# Reading the interface between a minibinder and a poly(ADP-ribose) polymerase

Our target was this sequence from a saurian poly(ADP-ribose) polymerase: MTTCFTSEIGAYFGHEINGFVCLNLLFYLLTAFFEPSSTLKHEILKMQIGSVELQLEEGDITKQKTDAIVNITNQTFNRRNGASKAILQGAGPQVVKECDDLASQPHNNLICTQGGNLPCKNIIHLVHGDDIKNQVSQTLMECEERQFTSVVFPAIGTGLYRLETMRVKVVALKPEMVEYKKVQDIFNLTCKGYTIQKIERIQNPYQMKAYQIKKQEMDAKNGSINNERLLFHGTDSTSVTHINSTGFNRSYAGFLPGNGTYFAVNACYSANDTYSKPDASGIKYMYLARVLVGEYCVGSKGLVVPHQKSGTDPTDLYDSVTDHLKKPNLFVIFNDIQAYPEYLITFYL

We began with this 93-residue minibinder: NEELKKRILDFYETYKDLNDDEQDEALDKFNDENFAGDMSDELFVLFYFMINFEKKEASEEEKEEFAEFLEEALDFIVERAEEDKKKKEEEEQ

This is the structural model for those sequences.
């Protein structure tokens, strides 16, 4: 059984979008496929994620006429069982030889070959790896570079990938990764006196889904403004496990400008020992979070919800509060699903 | 069910030390001997997770989490195998 989907590739798939967008695509694919419904036979599930249309379809990957199909394979690009067997047999000996030649050269666990005797134009061969988000990102970047407008992924081991990826995961980033360097640069913009020990990506699928639903709601409500910010949250070592699994908790947020969860614009604010309390070894912790600040007002002491907007509707509240409208230093949210703990930064003096 | 799980785990102990070509051949043989359908993709993915976990200096908490994952994964494979066996028997009638 082969699951496939079609995506439209455009300028939208630049480097800035690949990280979080790719993880969302992966989680929707894994979630939609493995929600047990015996009534979904031969149905096509469609979802729009940015400019990309994701389709989930039951079918034979070797029959697809897309610009590319994906082959999940081994280190030598010669795997001959399951879907890989069908793909290589259908593609024929010229593709097999192309794989052998490219395997002997630097390839970064991804090669692209002709489709051979298959109806697709190309085959993207991926070495099976432990960072599926990165593999999806690499594949979409390859499609963008080649101007492919459609790609099909096989449903290889998707039950097992769901079991593995739907757990809360903390993935250490390698310092040479573009993703690591982006987080490092944001931290170092204001927080230069510290040494970063590691940066970890937090993968919490249910929390990410809840966050995305709230973001879509807020985007529809607020029109053309950008509701989302990358903000910092300092914490102590005893809170890390809870935040990774359950998210930020408003009940611990302190005193001004309200009783919610606090996020700082600058890393140096969150690096204060009051917020990033050192552990016994002097190690400090903070998150770089995605936060739905939306439309905001200046907060006040004791708030448990944002102020009402200037209209007559008492349920039409601001989305968050801040200390200063023109030059915010911090934001406070009052709804747990308005923030997602995307990166954990472990650091010391 | 428990006998099939044991056969999978016993096979893994020889599989994990094989090179790519040997793994392909061994997996095809194991699949043909033990499954009515093609479980080779699922086994390929499962054994990848097991091999990578063995390379890791895991904490006791991580070992418990992996043991839970492994049991769930084996249950999934056995259930799929039973479904495939029933489908094959229905087609032969």
């Amino acid at each position: 059984m082969t699951t496939c989907f079609t995506s439209e590739i455009g300028a939208y798939f630049g480097h800035e979008i690949n990280g979080f967008v790719c993880l969302n695509l992966l989680f929707y694919l894994l979630t939609a496929f493995f929600e047990p419904s015996s009534t979904l036979k031969h149905e096509i599930l469609k979802m729009q994620i940015g400019s990309v249309e994701l389709q989930l379809e039951e079918g034979d990957i070797t029959k697809q006429k897309t610009d590319a199909i994906v082959n999940i394979t081994n280190q030598t690009f010669n795997r001959r069982n399951g879907a890989s067997k069908a793909i290589l047999q259908g593609a024929g000996p010229q593709v097999v030889k192309e794989c052998d030649d490219l395997a002997s050269q630097p390839h970064n666990n991804l090669i692209c070959t002709q489709g051979g005797n298959l109806p697709c134009k190309n085959i993207i061969h991926l070495v099976h790896g432990d960072d599926i988000k990165n593999q999806v990102s690499q594949t979409l970047m390859e499609c963008e570079e080649r101007q492919f407008t459609s790609v099909v992924f096989p449903a290889i081991g998707t039950g097992l990938y769901r079991l593995e990826t739907m757990r809360v995961k903390v993935v250490a980033l390698k310092p040479e990764m573009v993703e690591y360097k982006k987080v490092q640069d944001i931290f170092n913009l204001t927080c230069k006196g510290y040494t970063i020990q590691k940066i970890e990506r937090i993968q919490n699928p249910y929390q990410m889904k809840a966050y995305q639903i709230k973001k879509q709601e807020m985007d529809a409500k607020n029109g053309s403004i950008n509701n989302e910010r990358l903000l910092f949250h300092g914490t102590d070592s005893t809170s890390v496990t809870h935040i990774n699994s359950t998210g930020f908790n408003r009940s611990y947020a302190g005193f001004l400008p309200g009783n919610g969860t606090y996020f700082a614009v600058n890393a140096c604010y969150s690096a204060n020992d009051t917020y990033s309390k050192p552990d016994a070894s002097g190690i400090k912790y903070m998150y770089l979070a995605r936060v739905l600040v939306g439309e905001y007002c200046v907060g006040s002491k004791g708030l448990v919800v944002p102020h009402q907007k200037s209209g007559t509707d008492p349920t039409d509240l601001y989305d968050s509060v801040t200390d200063h409208l023109k030059k915010p230093n911090l934001f406070v949210i009052f709804n747990d699903i308005q923030a997602y703990p995307e990166y954990l930064i472990t650091f010391y003096l | 069910n428990e006998e099939l799980k044991k056969r999978i785990l016993d096979f893994y102990e020889t599989y994990k030390d094989l090179n790519d070509d040997e793994q392909d051949e061994a997996l095809d043989k194991f699949n043909d001997e033990n499954f009515a359908g093609d479980m080779s993709d699922e086994l390929f993915v499962l054994f990848y997770f097991m091999i990578n976990f063995e390379k890791k200096e895991a904490s006791e908490e991580e070992k418990e989490e992996f043991a839970e994952f492994l049991e769930e994964a084996l249950d999934f494979i056995v259930e799929r195998a039973e479904e495939d066996k029933k489908k094959k028997e229905e087609e032969e009638q």

Let's get our bearings. On the target, the site included a polar loop from N74 to G82, a stretch around H128, and a helical patch with L160, Y161 and L163, close to R167. Binder helix 2 faced the polar loop, helix 4 faced the patch, and helix 3 spanned the two. Every structure here was computed, and each change was judged by how a prediction rated the interface, with nothing measured. Changes always refer to binder residues.

## Helices 3 and 4

We start with D41S. The binder's D41 formed a salt bridge with target R79, hydrogen-bonded to the backbone of A83, and lay against G82 and I156. The variant scored far below the starting design. The model could not place it on the target with confidence, so there were no new contacts to read. Serine is shorter and uncharged, and probably could not hold both the arginine and the backbone.

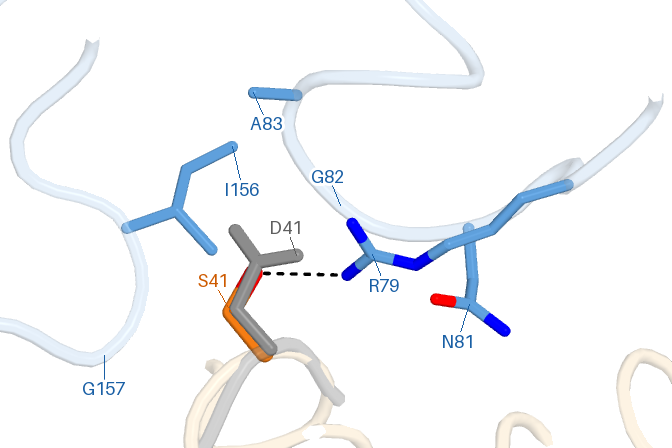
D41S beside target R79, G82, A83 and I156, with the old side chain gray, the new one orange and the target's residues blue. In every panel, a dashed line is a polar contact in that particular model; the text follows the consensus of the predictions, so the two can differ.

Next came E72Y, on helix 4, where the glutamate had a salt bridge to target R167. Predicted affinity decreased. The tyrosine rested against target L163, while binder F49 lost touch with target L160 and E164, and binder Y48 stopped leaning on D130. Giving up the charge pair with nothing to replace it, while loosening the neighbouring helix, may explain the cost.

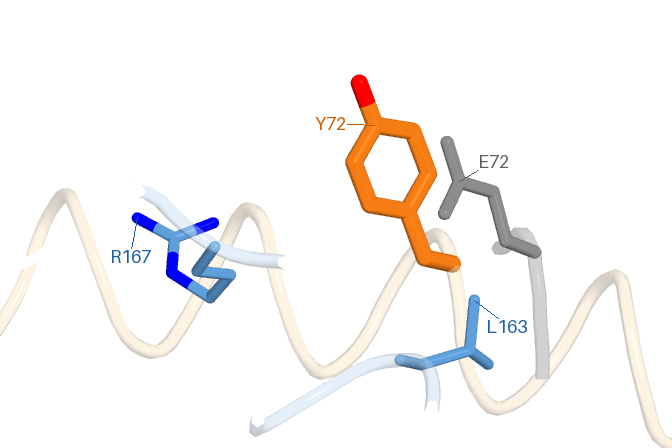
E72Y with target L163 and R167.

V45L took us back to helix 3, where the valine nestled among target H128, G157, L160 and Y161. The variant scored about level with the starting design, and valine stayed. Leucine kept those neighbours except L160, which binder F49 also let go of. A slightly larger aliphatic group seemed to be tolerated without adding anything.

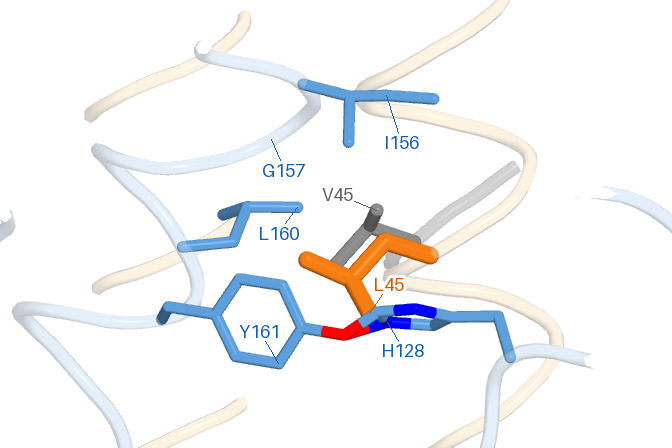
V45L among target H128, G157, L160 and Y161.

One turn along the helix was Y48D. The tyrosine lay across target H128, G129 and D130, with a hydrogen bond to the D130 backbone. This variant outperformed the starting design in silico and became the best design so far. The aspartate stayed against H128 and hydrogen-bonded to it, and binder F49 now reached D130. A short hydrogen-bond acceptor may suit that histidine better than a broad ring does.

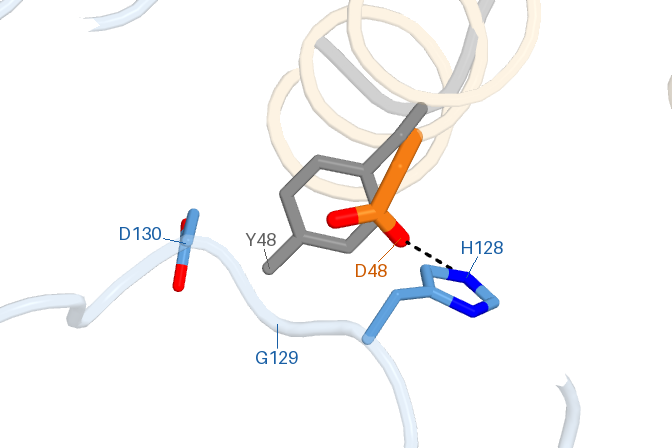
Y48D next to target H128, G129 and D130.

## Around target L163 and R167

With Y48D in place, we come to E42F/E72L. Binder E42 only grazed target L160, while E72 touched L163 and paired with R167. The variant came out far behind in the prediction. F42 settled against target G159 and L160, binder L46 joined it at L160, and L72 kept only L163. Meanwhile, binder F76 left target G159 and binder D28 lost its hydrogen bond to target N81. The added hydrophobic contact evidently did not pay off, though we cannot tell which change did the harm.

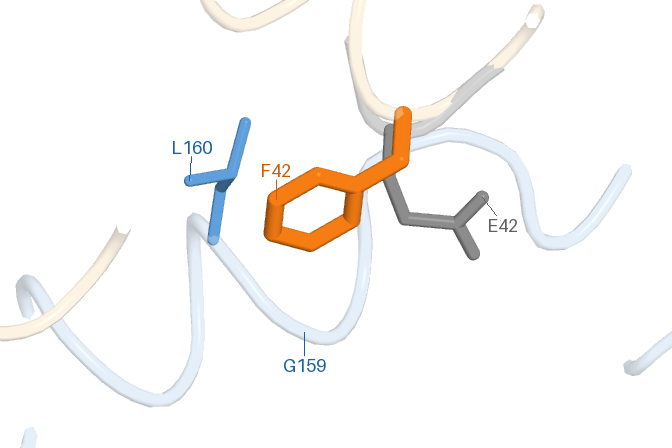
E42F, one change of the pair, with target G159 and L160.

G37S/E72R paired a loop glycine that had no consistent target contact with that same glutamate beside target L163 and R167. Predicted affinity was essentially unchanged, and neither change was kept. S37 found no steady partner, R72 lay against L163, and the D28 bond to target N81 again disappeared. But notice that binder E65 took over the salt bridge to R167. That handover may be why a charge reversal was tolerated.

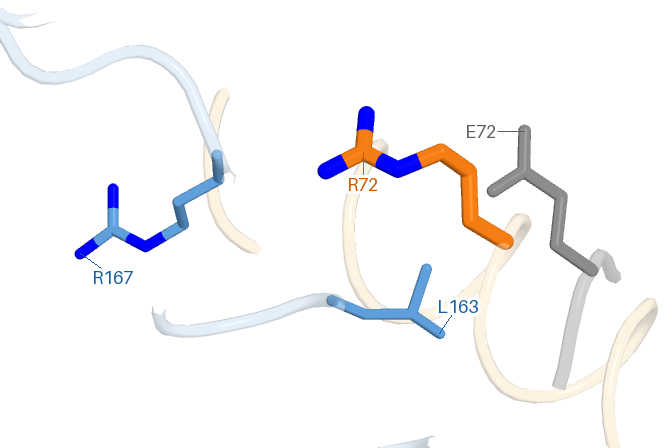
E72R, one change of the pair, with target L163 and R167.

## Helix 3 along the polar loop

Now consider S40N/E72S. Binder S40 sat against target N81 and hydrogen-bonded to the backbone of G82, and E72 still met L163 and R167. The pair scored below the best design so far. N40 kept the N81 contact without the backbone bond, S72 merely brushed L163, and binder D28 released N81. Each change removed a polar link, so this variant alone could not assign the blame.

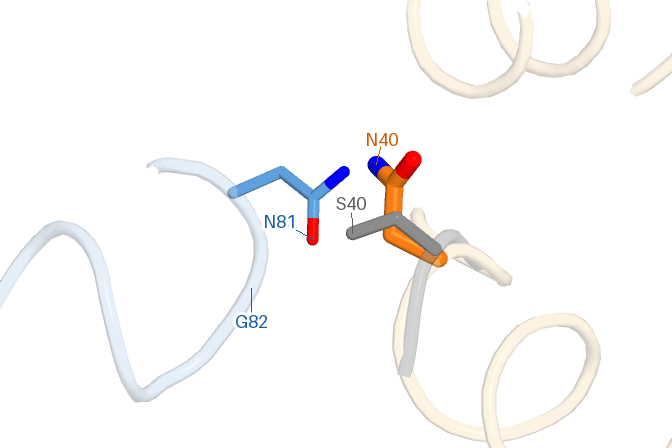
S40N, from the paired variant, beside target N81 and G82.

F44Y added a hydroxyl to a ring that touched target T73, R79 and H128. It underperformed in silico. The tyrosine kept R79 and made a hydrogen bond to the T73 backbone, but lost H128. Perhaps the longer side chain had to shift to satisfy its hydroxyl, and the new bond was worth less than the histidine contact.

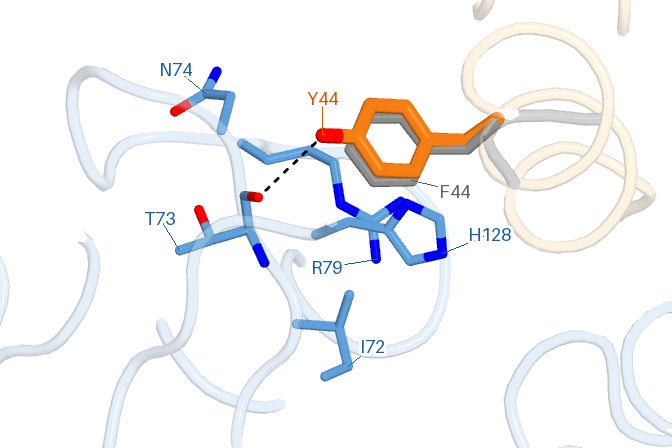
F44Y among target T73, R79 and H128.

Then came S40N by itself, replacing the serine that touched target N81 and bonded to the G82 backbone. Again, predicted affinity decreased. The asparagine lost that bond, and binder D28 lost its own to N81. So this change was costly without any help from position 72, probably because a short hydroxyl reaches the backbone at a distance that a longer amide cannot match.

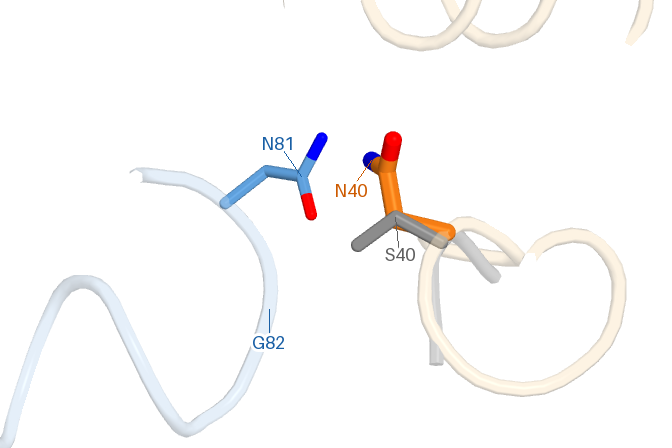
S40N alone, with target N81 and G82.

D41W returned to the aspartate that linked target R79 with the A83 backbone, beside G82 and I156. The variant fell far behind in the prediction, with no reliable placement on the target. A small polar residue and a large aromatic one had now fared alike here. The simplest inference is that this spot needs the compact carboxylate that both lack.

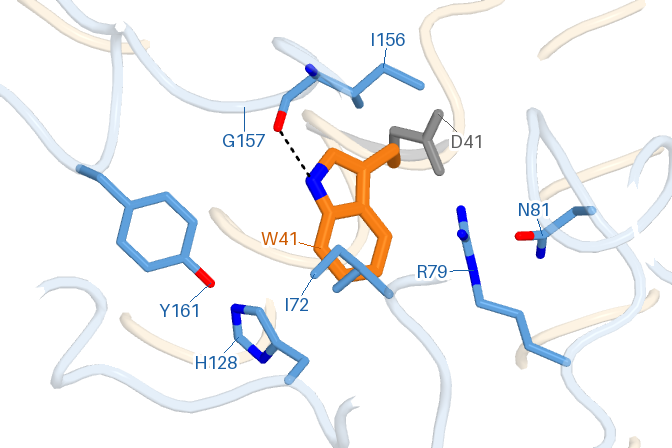
D41W surrounded by target residues including R79, H128, I156 and Y161.

F44I swapped the ring touching target T73, R79 and H128 for a branched aliphatic side chain. It scored above the best design so far and was carried forward with Y48D. Isoleucine kept R79 and H128 and let go of T73. Binder D38 gained a hydrogen bond to the target's G82 backbone, and D48 drew against G129 and bonded to its backbone. In exchange, binder D20 lost its bonds to target T76, and F49 left D130. Taken with the tyrosine result, this suggests that less bulk let helix 3 seat more closely.

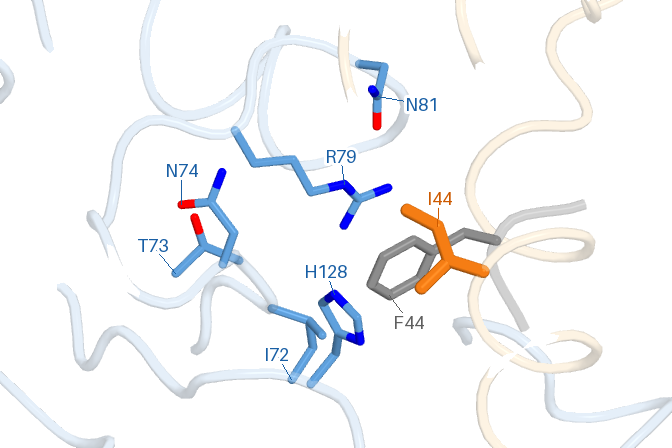
F44I with target T73, R79, N81 and H128.

## Helix 4 on the hydrophobic patch

A73N changed a binder alanine that only skimmed target L160 and L163. Predicted affinity dropped sharply. The asparagine pressed against L160, while binder F69 lost L163 and binder F76 lost both leucines. A larger, polar group probably wedged the hydrophobic surfaces apart. A residue can make little contact and still matter by leaving room.

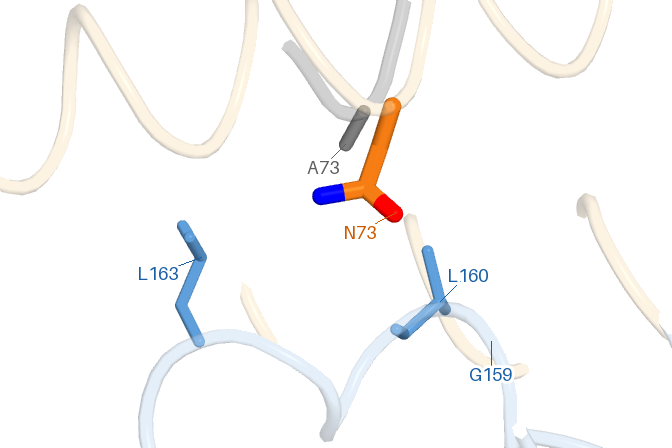
A73N facing target G159, L160 and L163.

F69L concerned the ring that spanned target L163, E164 and R167. This variant underperformed by a wide margin in silico. Leucine held only R167, binder F49 lost target Y161 and E164, and binder F76 lost L160. New contacts from binder S40 to target N81 and from binder E72 to target L163 did not compensate. The ring's breadth likely supported this whole cluster, so trimming a phenylalanine worked very differently here than at position 44.

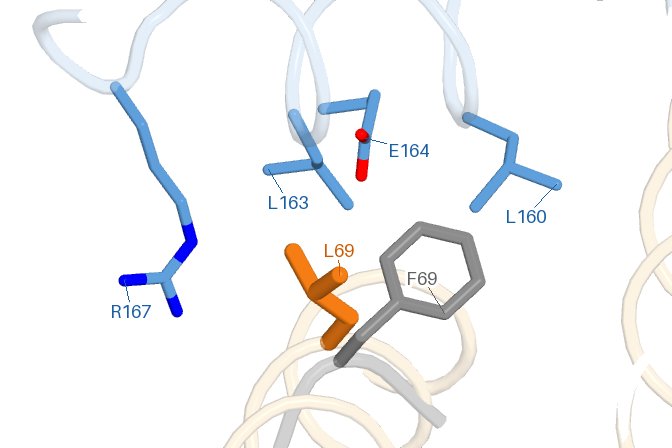
F69L with target L160, L163, E164 and R167.

## Helices 2 and 4

D24N/F76I altered both sides of the interface. Binder D24 hydrogen-bonded to target N74 and lay against R79, while binder F76 covered target G159, L160 and L163. The variant came out ahead in the prediction, and both changes joined the best design so far. N24 bonded to the side chain and backbone of target N78, and I76 kept the two leucines. Binder D20 also regained its hydrogen bonds to target T76. An amide can both donate and accept hydrogen bonds, which may suit that loop, but neither change was tested alone.

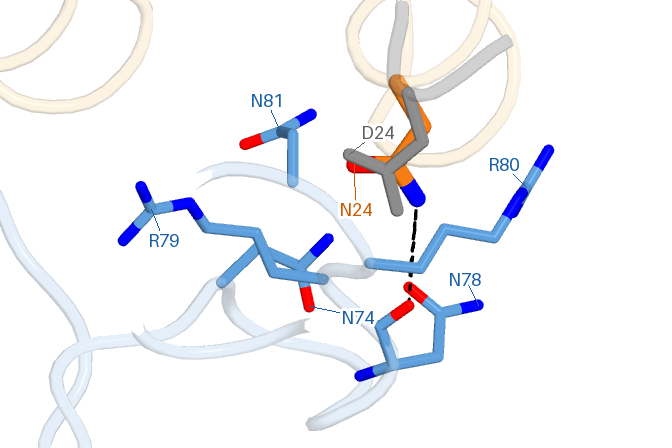
D24N, one change of the pair, near target N74, N78 and R79.

L27K/E65L involved two peripheral binder residues: L27 just brushed target N81, and E65 just brushed R167. It scored far below the best design so far, and the model found no trustworthy arrangement of the complex. Both changes made the binder more positive near a site bearing arginines, and the lysine might have disturbed the binder's own packing. Those are guesses, since such faint contacts do not explain the result.

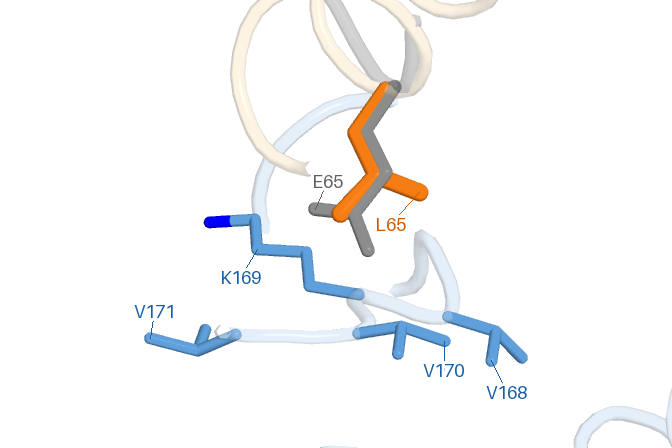
E65L laid onto the earlier design's pose, with target V168, K169, V170 and V171.

## What the target wants

The best design overall carried D24N/F44I/Y48D/F76I. It scored far above the start, with a confidently predicted interface.

Here is its sequence: NEELKKRILDFYETYKDLNDDEQNEALDKFNDENFAGDMSDELIVLFDFMINFEKKEASEEEKEEFAEFLEEALDIIVERAEEDKKKKEEEEQ

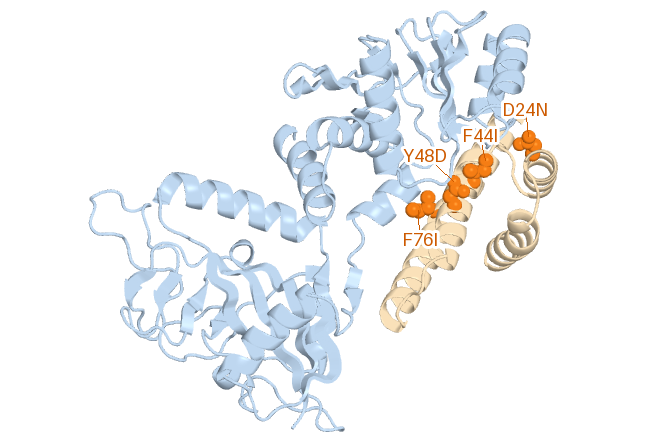
The whole final complex, with the target pale blue, the binder pale orange and the side chains that differ from the start as orange spheres.

So what should you take away? Along the target's polar loop, the predictions favored short polar side chains. Above all, that meant aspartate at binder position 41, facing target R79 and the A83 backbone, together with serine at 40 for the G82 backbone. Binder D20, D21 and N24 supplied hydrogen bonds around target T76 and N78. Beside target H128, the predictions preferred isoleucine at binder position 44 and aspartate at 48 to the aromatic residues tried there.

Over target L160, Y161 and L163, they favored a close hydrophobic fit: a broad phenylalanine at binder position 69 and a small alanine at 73, alongside V45, F49 and I76. Nothing tried improved on glutamate at 72, although its salt bridge to target R167 was absent from the final model.

The predictions argued against removing the carboxylate at binder position 41, putting a longer amide at 40, shrinking 69 or crowding 73 with a polar group. They also gave no reward for the hydrophobic replacements tried among the binder's glutamates at the rim.